The target is DCS38_05135, a UPF0122 protein from Eubacteriales. Its binding site is a largely helical surface, mostly in the C-terminal half of the sequence, where hydrophobic side chains lie among charged ones.

Target sequence: MSKNLEMSLLLDFYGQMLTPKQRDVMELYYYEDLSLAEIAEHENITRQGVHDFIKRSEQILSDLENKLMLAEKFSRLSSSLAEISSIADRICAESGQKSKKIYNDSCRIKEIISITQNFI

The starting design is a 72-residue minibinder with two helices: SNLPPEEEYEVKKKPIRKNLKEVKAIVEGLIKLVKEMIKDPNASLSKKTGKKILSGLQQIKAIVERLLRELA

Co-folded model of the target and the binder:
């Protein structure tokens, strides 16, 4: 479901910009997949209160992404890094035992990309 | 983490750029090597295979150069 994937990602990048209560509700809804009723019971507020917290928080996260574009920038970066690793992996397979230099350097590229993904 | 989101992005750009520059250096060296191997009839690599590898290396270089521009 597209809304769950997009909001979960925005919560990853911008959740610290929410109030503690907004963040708690959003994490229960998007990370733990609790229903509005379950969240209302957990947080000791009404179902309408939960719905209002979620809608306000979604707007805050969307406005931040519209301004900063961090989720898009990191997603594009991660996809491009994965493409490099995939091409390097094919080069490893193509060279095989025919050139140790090509094989080893292509493996080193894959290692560097893997390390770089950890920063994202 | 404790940093604002846009400040965290700026901090992370530096090590990412450093690693991409290392990948670029490796790729440029391999492009030179593969071009020499394609020209050498005694090389362990067939011309067909060498051209496939060269194409892949050139694609990696293009992606890395684009990313370095975007992270400048």
């Amino acid at each position: 479901m597209s809304k769950n994937l997009e909001m979960s990602l925005l919560l990853d990048f911008y959740g610290q910009m929410l109030t503690p209560k907004q963040r708690d509700v959003m994490e229960l809804y998007y990370y733990e997949d609790l229903s509005l009723a379950e969240i209302a019971e957990h947080e000791n507020i009404t179902r309408q209160g939960v719905h209002d917290f979620i809608k306000r928080s979604e707007q805050i996260l969307s406005d931040l992404e519209n301004k900063l574009m961090l989720a898009e920038k990191f997603s594009r970066l991660s996809s491009s890094l994965a493409e490099i690793s995939s091409i390097a992996d094919r080069i490893c397979a193509e060279s095989g035992q025919k050139s140790k230099k090509i094989y080893n350097d292509s493996c080193r590229i894959k290692e560097i990309i893997s390390i770089t993904q950890n920063f994202i | 983490s404790n940093l604002p989101p846009e400040e965290e992005y700026e901090v992370k750009k530096k090590p990412i750029r450093k690693n991409l520059k290392e990948v670029k250096a490796i790729v440029e060296g391999l492009i030179k090597l593969v071009k020499e191997m394609i020209k050498d009839p005694n090389a362990s690599l067939s011309k067909k295979t060498g051209k496939k590898i060269l194409s892949g290396l050139q694609q990696i270089k293009a992606i890395v150069e684009r990313l370095l521009r975007e992270l400048a």

Every structure and binding outcome here is computed, and none has been measured. Each variant mutates the binder and is compared with the reference, the best design up to that point.

What does S44W do? This binder loop serine hydrogen-bonds to the backbone of target K98.

Prediction: The variant binds more weakly, and no reliable pose emerges. Tryptophan lacks serine's small hydroxyl, so it probably gives up the hydrogen bond and may crowd the target's loop.

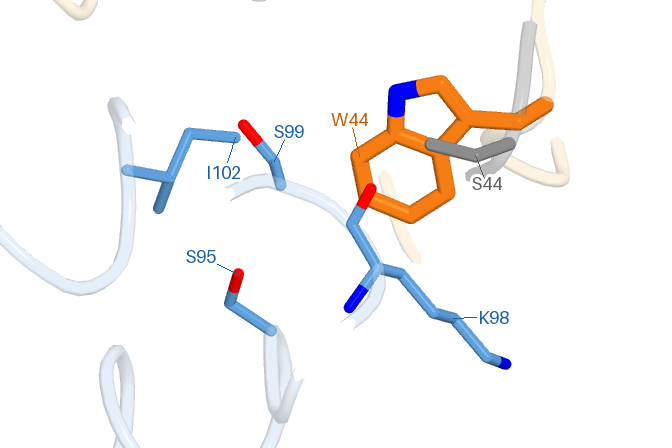
S44W near target S95, K98, S99 and I102, with the old side chain gray, the new one orange and target residues blue. Dashes in these pictures mark polar contacts in a single prediction; the text goes by what most predictions agree on, which may be fewer bonds.

How does L30T fare? The leucine, in the first helix, rests against target K101, I102 and D105.

Prediction: Affinity is lower, and the binder's placement becomes uncertain. Threonine is shorter, more polar and less suited to a helix, so it likely fills this space poorly.

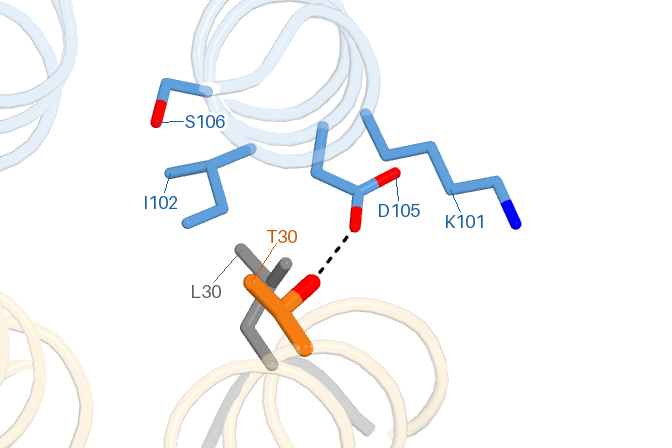
L30T with target K101, I102, D105 and S106.

What about Y9R together with V23R? In the first helix, Y9 lies against target L70 and F74, and V23 against target I109 and I112.

Prediction: The pair ranks far lower, with no dependable pose. Both mutations bring charge to hydrophobic patches, a plausible cost, though their shares cannot be separated.

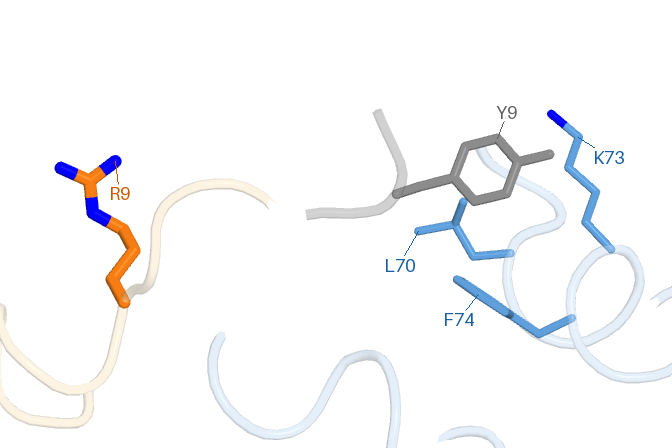
Y9R overlaid on the reference pose, with target L70, K73 and F74.

What happens with K61F and I63T in the second helix? K61 makes no lasting contact with the target, while I63 touches target E83 and I84.

Prediction: This variant binds more tightly and becomes the reference. F61 also stays clear of the target, and T63 keeps the contact with I84 but not E83. A smaller, polar residue may suit the neighborhood of that glutamate, or F61 may act indirectly; neither mutation can take the credit alone.

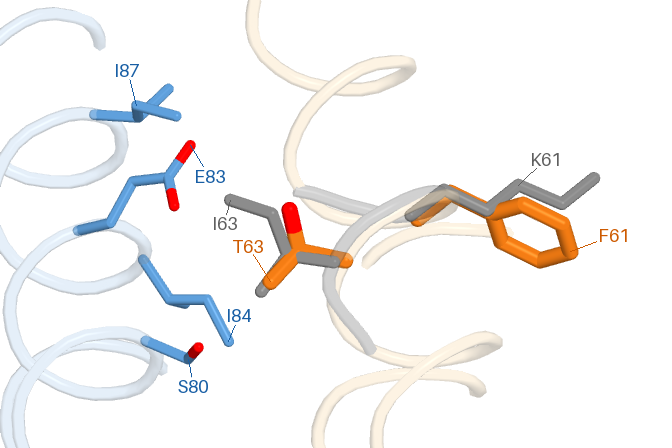
I63T and K61F, with target S80, E83, I84 and I87.

How do L20Y and L57I change things? L20, in the first helix, only grazes target L81, and L57, in the second, sits against target I91.

Prediction: Binding is much weaker, and the pose is unresolved. Tyrosine may be too large for the space, or isoleucine's branching near the backbone may disturb the packing.

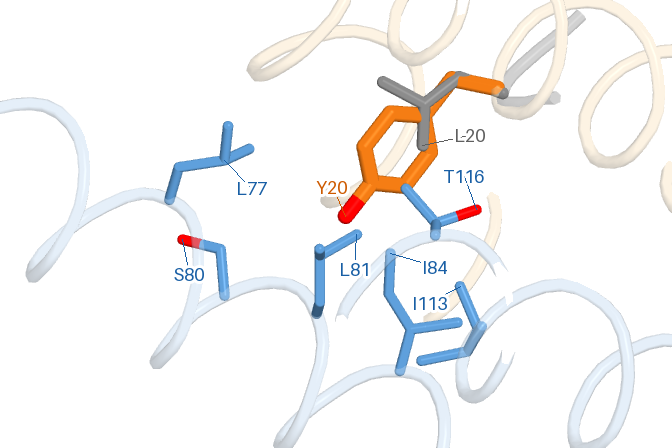
L20Y overlaid on the reference pose, with target L77, S80, L81, I84, I113 and T116.

Does Q59D make a difference? This second-helix glutamine brushes target I87 and R90.

Prediction: Affinity is about the same, and the reference stays. D59 skims I87 and forms no salt bridge with R90, which suggests a peripheral position.

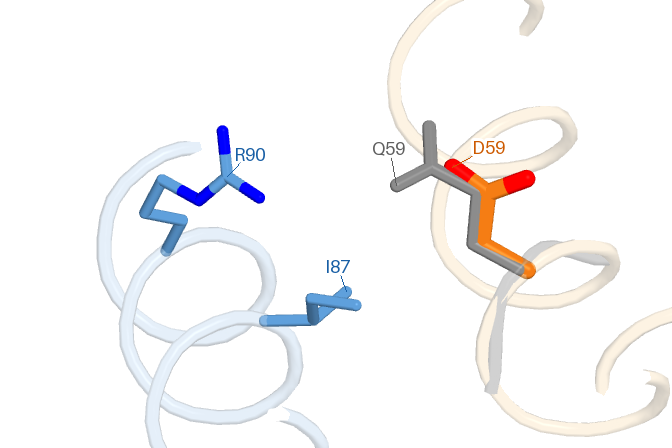
Q59D with target I87 and R90.

What comes of N19E with G56I? N19, in the first helix, touches target I112 and hydrogen-bonds to target T116. G56, in the second, makes light contact with target I87, R90 and I91.

Prediction: The combination ranks far lower and has no trustworthy pose. Glutamate cannot donate a hydrogen bond as asparagine does, and rigid, branched isoleucine may fit badly at 56. Either could be responsible.

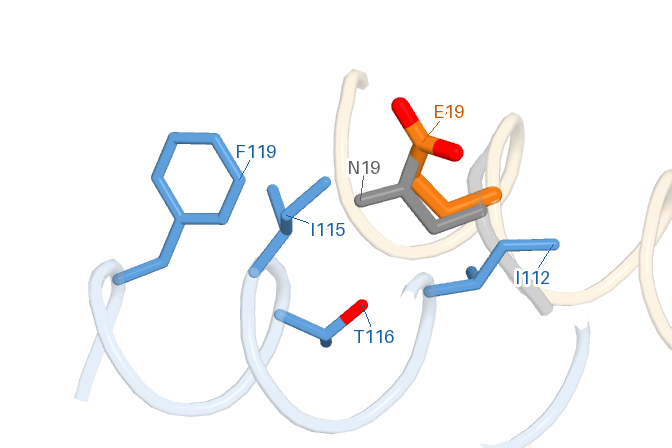
N19E overlaid on the reference pose, with target I112, I115, T116 and F119.

What is the effect of E22M? This first-helix glutamate forms a salt bridge with target R108 and leans on target I112.

Prediction: The variant binds more weakly. It adopts a different pose, with M22 against target I87. Methionine cannot pair with R108, so the salt bridge probably helps hold the original alignment.

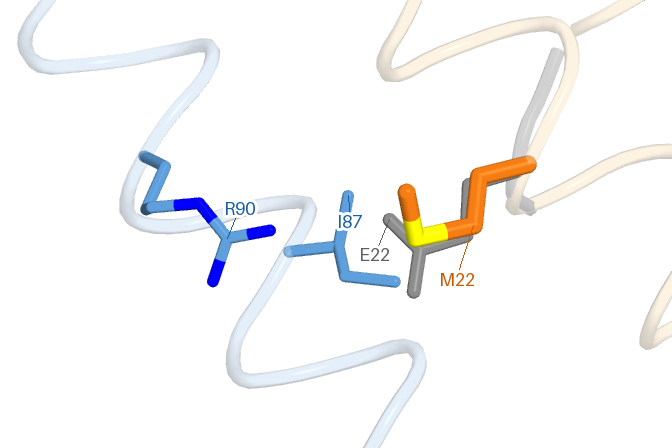
E22M with target I87 and R90, the old binder overlaid on the new pose.

And S1A, at the binder's N-terminus? The serine has only a glancing contact with target Q16.

Prediction: Affinity is higher, so S1A joins the reference. A1 has no persistent contact with the target, and the contacts do not explain the gain.

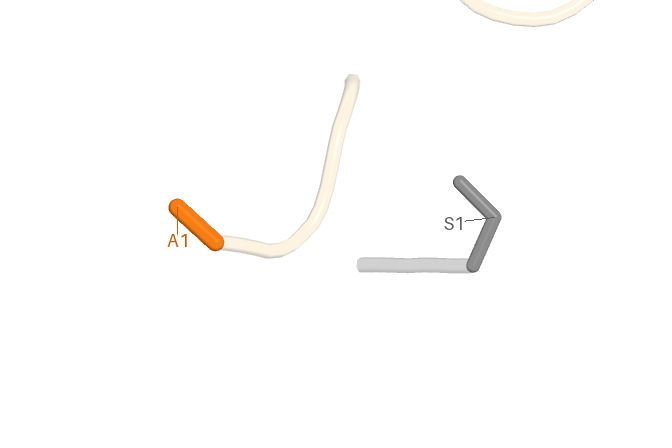
S1A, the old binder overlaid on the new pose, with no target residue near enough to draw.

How does the binder take I16L plus T63Y? I16, in the first helix, nestles against target L77, T116 and F119, while T63 touches target I84.

Prediction: It binds far more weakly, without a convincing pose. Leucine keeps the hydrophobicity at 16 but changes the shape, and tyrosine adds considerable bulk at 63. Either might spoil a close fit.

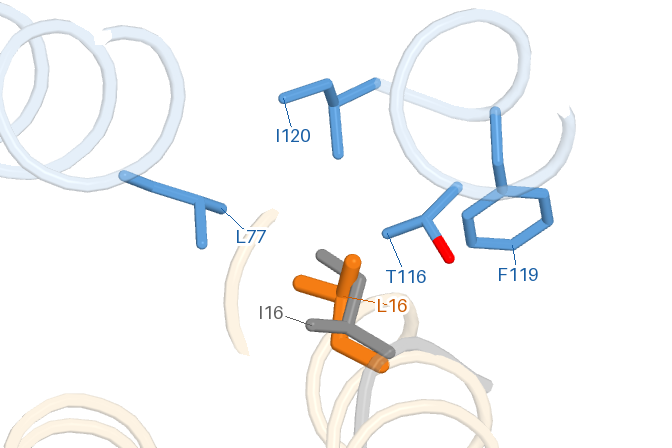
I16L with target L77, T116, F119 and I120.

What follows from K12E and N19F? In the first helix, K12 lies against target F74, and N19 contacts target I112 and T116.

Prediction: Affinity is much lower. The binder shifts to another pose, where E12 forms a salt bridge with target K98 and F19 meets target I87, R90 and I91. Those contacts evidently do not replace the original ones, though this variant cannot show which mutation drives the shift.

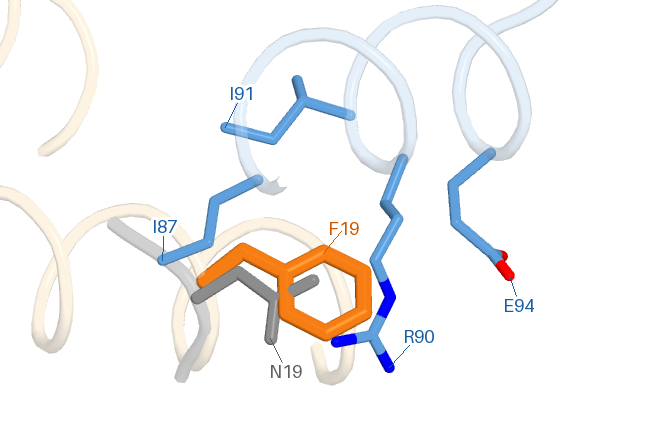
N19F with target I87, R90, I91 and E94, the old binder overlaid on the new pose.

Does K52N alter the ranking? This second-helix lysine just reaches target E94.

Prediction: The variant ranks about level and is not kept. N52 touches E94 just as lightly, so the lysine's charge seems to contribute little.

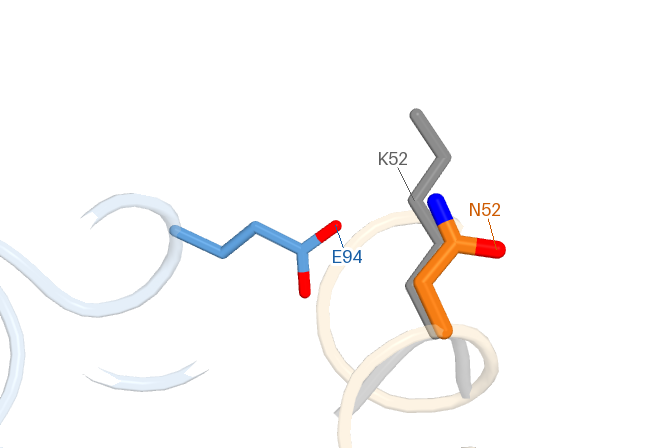
K52N with target E94.

What does N2Q bring? The asparagine, in the N-terminal loop, grazes target Q16.

Prediction: Binding is essentially unchanged, and the reference stands. Q2 makes the same faint contact, as one might expect from a similar amide at the edge of the site.

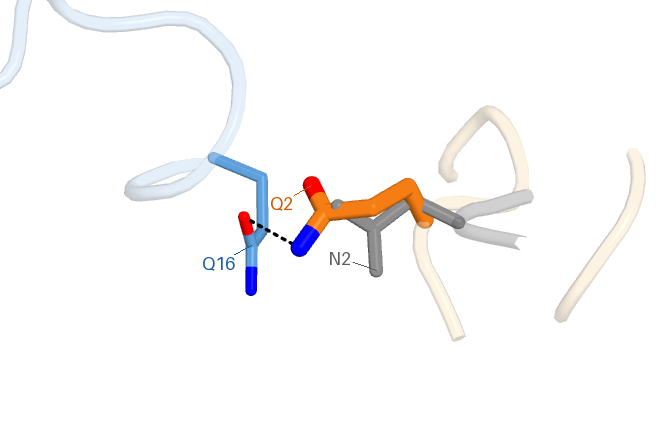
N2Q with target Q16.

How does G56R play out? In the current reference, this glycine lightly touches target I87 and I91.

Prediction: Affinity stays about the same, so G56 remains. R56 lies along target I87, R90, I91 and E94 and forms a salt bridge with E94. It also sits near the like charge of R90, while binder R66 approaches target R76, so attraction and repulsion may cancel. A long, flexible side chain can apparently fit here, so size alone is unlikely to explain the variant containing G56I.

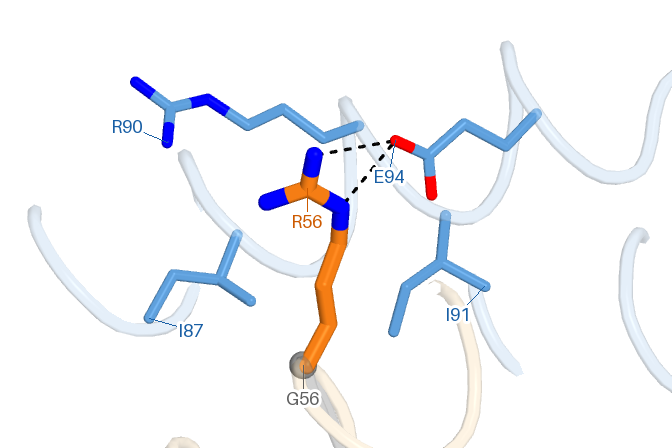
G56R with target I87, R90, I91 and E94.

What about I16K? The isoleucine sits among target L77, T116 and F119.

Prediction: The variant ranks far lower, and no pose can be assigned with confidence. Burying a charge in this mostly hydrophobic patch is the likely cost.

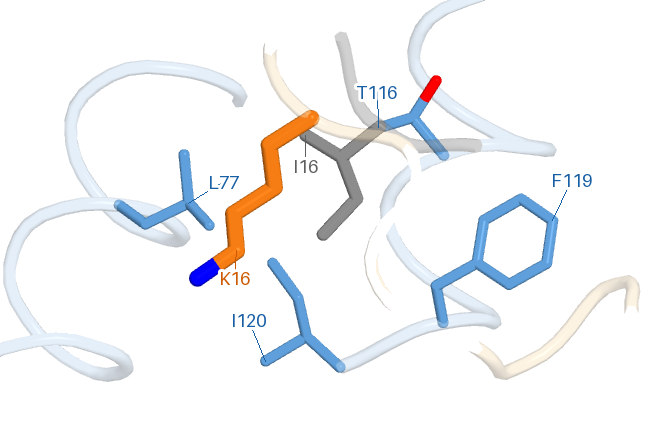
I16K overlaid on the reference pose, with target L77, T116, F119 and I120.

Where does L33E lead? This first-helix leucine rests on target K101.

Prediction: The variant binds more tightly and is the new reference. E33 still lies against K101. A negative charge beside that lysine is plausibly favorable, although no salt bridge appears in the model.

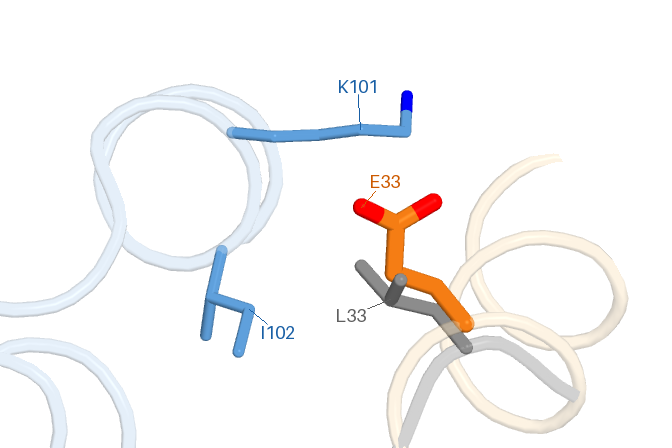
L33E with target K101 and I102.

What does P15I change? The proline, within the first helix, touches target F119.

Prediction: There is no clear change in affinity, and P15 stays. I15 keeps the contact, and binder K12 now reaches F119 too. Either nonpolar side chain appears adequate against this ring.

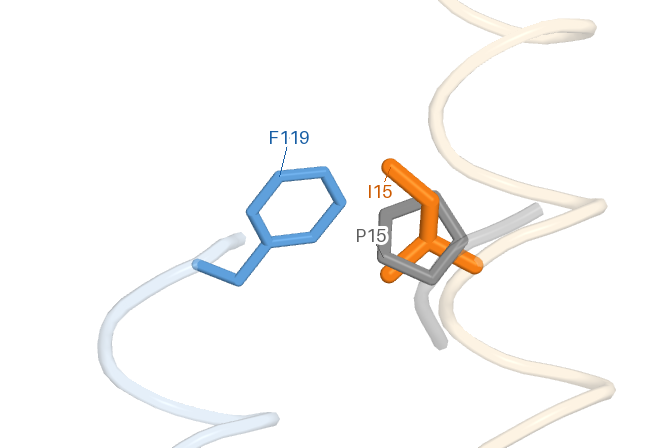
P15I with target F119.

What does K12E do on its own? The lysine lies against target F74.

Prediction: Binding is far weaker. E12 only skims target F74 and F119, and binder E6 loses its contact with target L68. Lysine's long chain and positive charge probably suit an aromatic ring better than a short, acidic side chain does. This mutation could also account for the loss seen when it was paired with N19F.

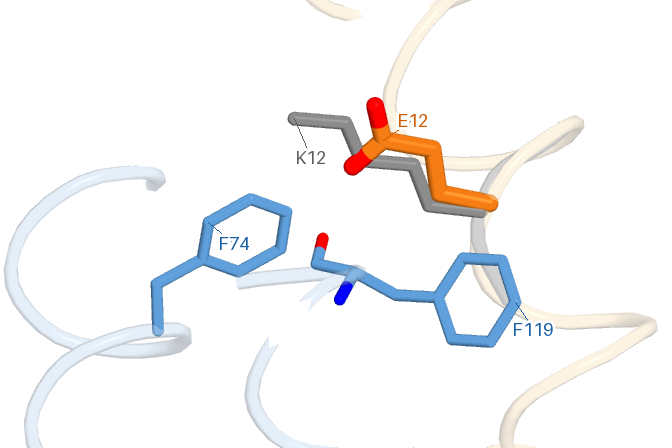
K12E with target F74 and F119.

The best design overall carries S1A, L33E, K61F and I63T. It is predicted to bind far more tightly than the starting design, with a confidently modelled interface.

Final sequence: ANLPPEEEYEVKKKPIRKNLKEVKAIVEGLIKEVKEMIKDPNASLSKKTGKKILSGLQQIFATVERLLRELA

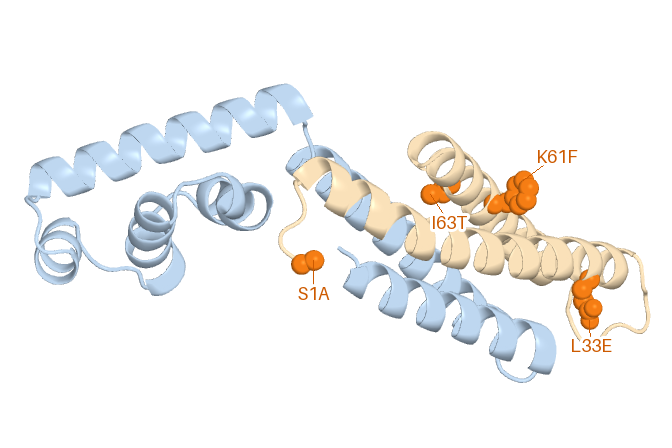
The final complex, with the target pale blue, the binder pale orange and side chains that differ from the start as orange spheres.

The predictions favor a binder whose two helices cover the target's hydrophobic surface. In the first helix, Y9, I16, V23, I26 and L30 span the target from L70 and F74 to I109 and I102. In the second, I53, L57, I60 and L67 cover target I91, I84 and L77. Single mutations support hydrophobic side chains at binder positions 16 and 30; the rest is inferred from contacts or paired mutations.

Around that core, the models prefer lysine at binder position 12 against target F74, glutamates at 22 and 33 beside target R108 and K101, and serine at 44 for the backbone of target K98. Binder N19, which hydrogen-bonds to target T116, and the F61 and T63 pair look worth keeping, though none is tested alone. Alanine is favored at position 1 for unclear reasons, while positions 2, 15, 52, 56 and 59 each tolerate a substitution without gain.

The predictions argue against charge in the hydrophobic patches, an acid at 12, a short polar residue at 30, bulk at 44 and loss of the salt bridge at 22.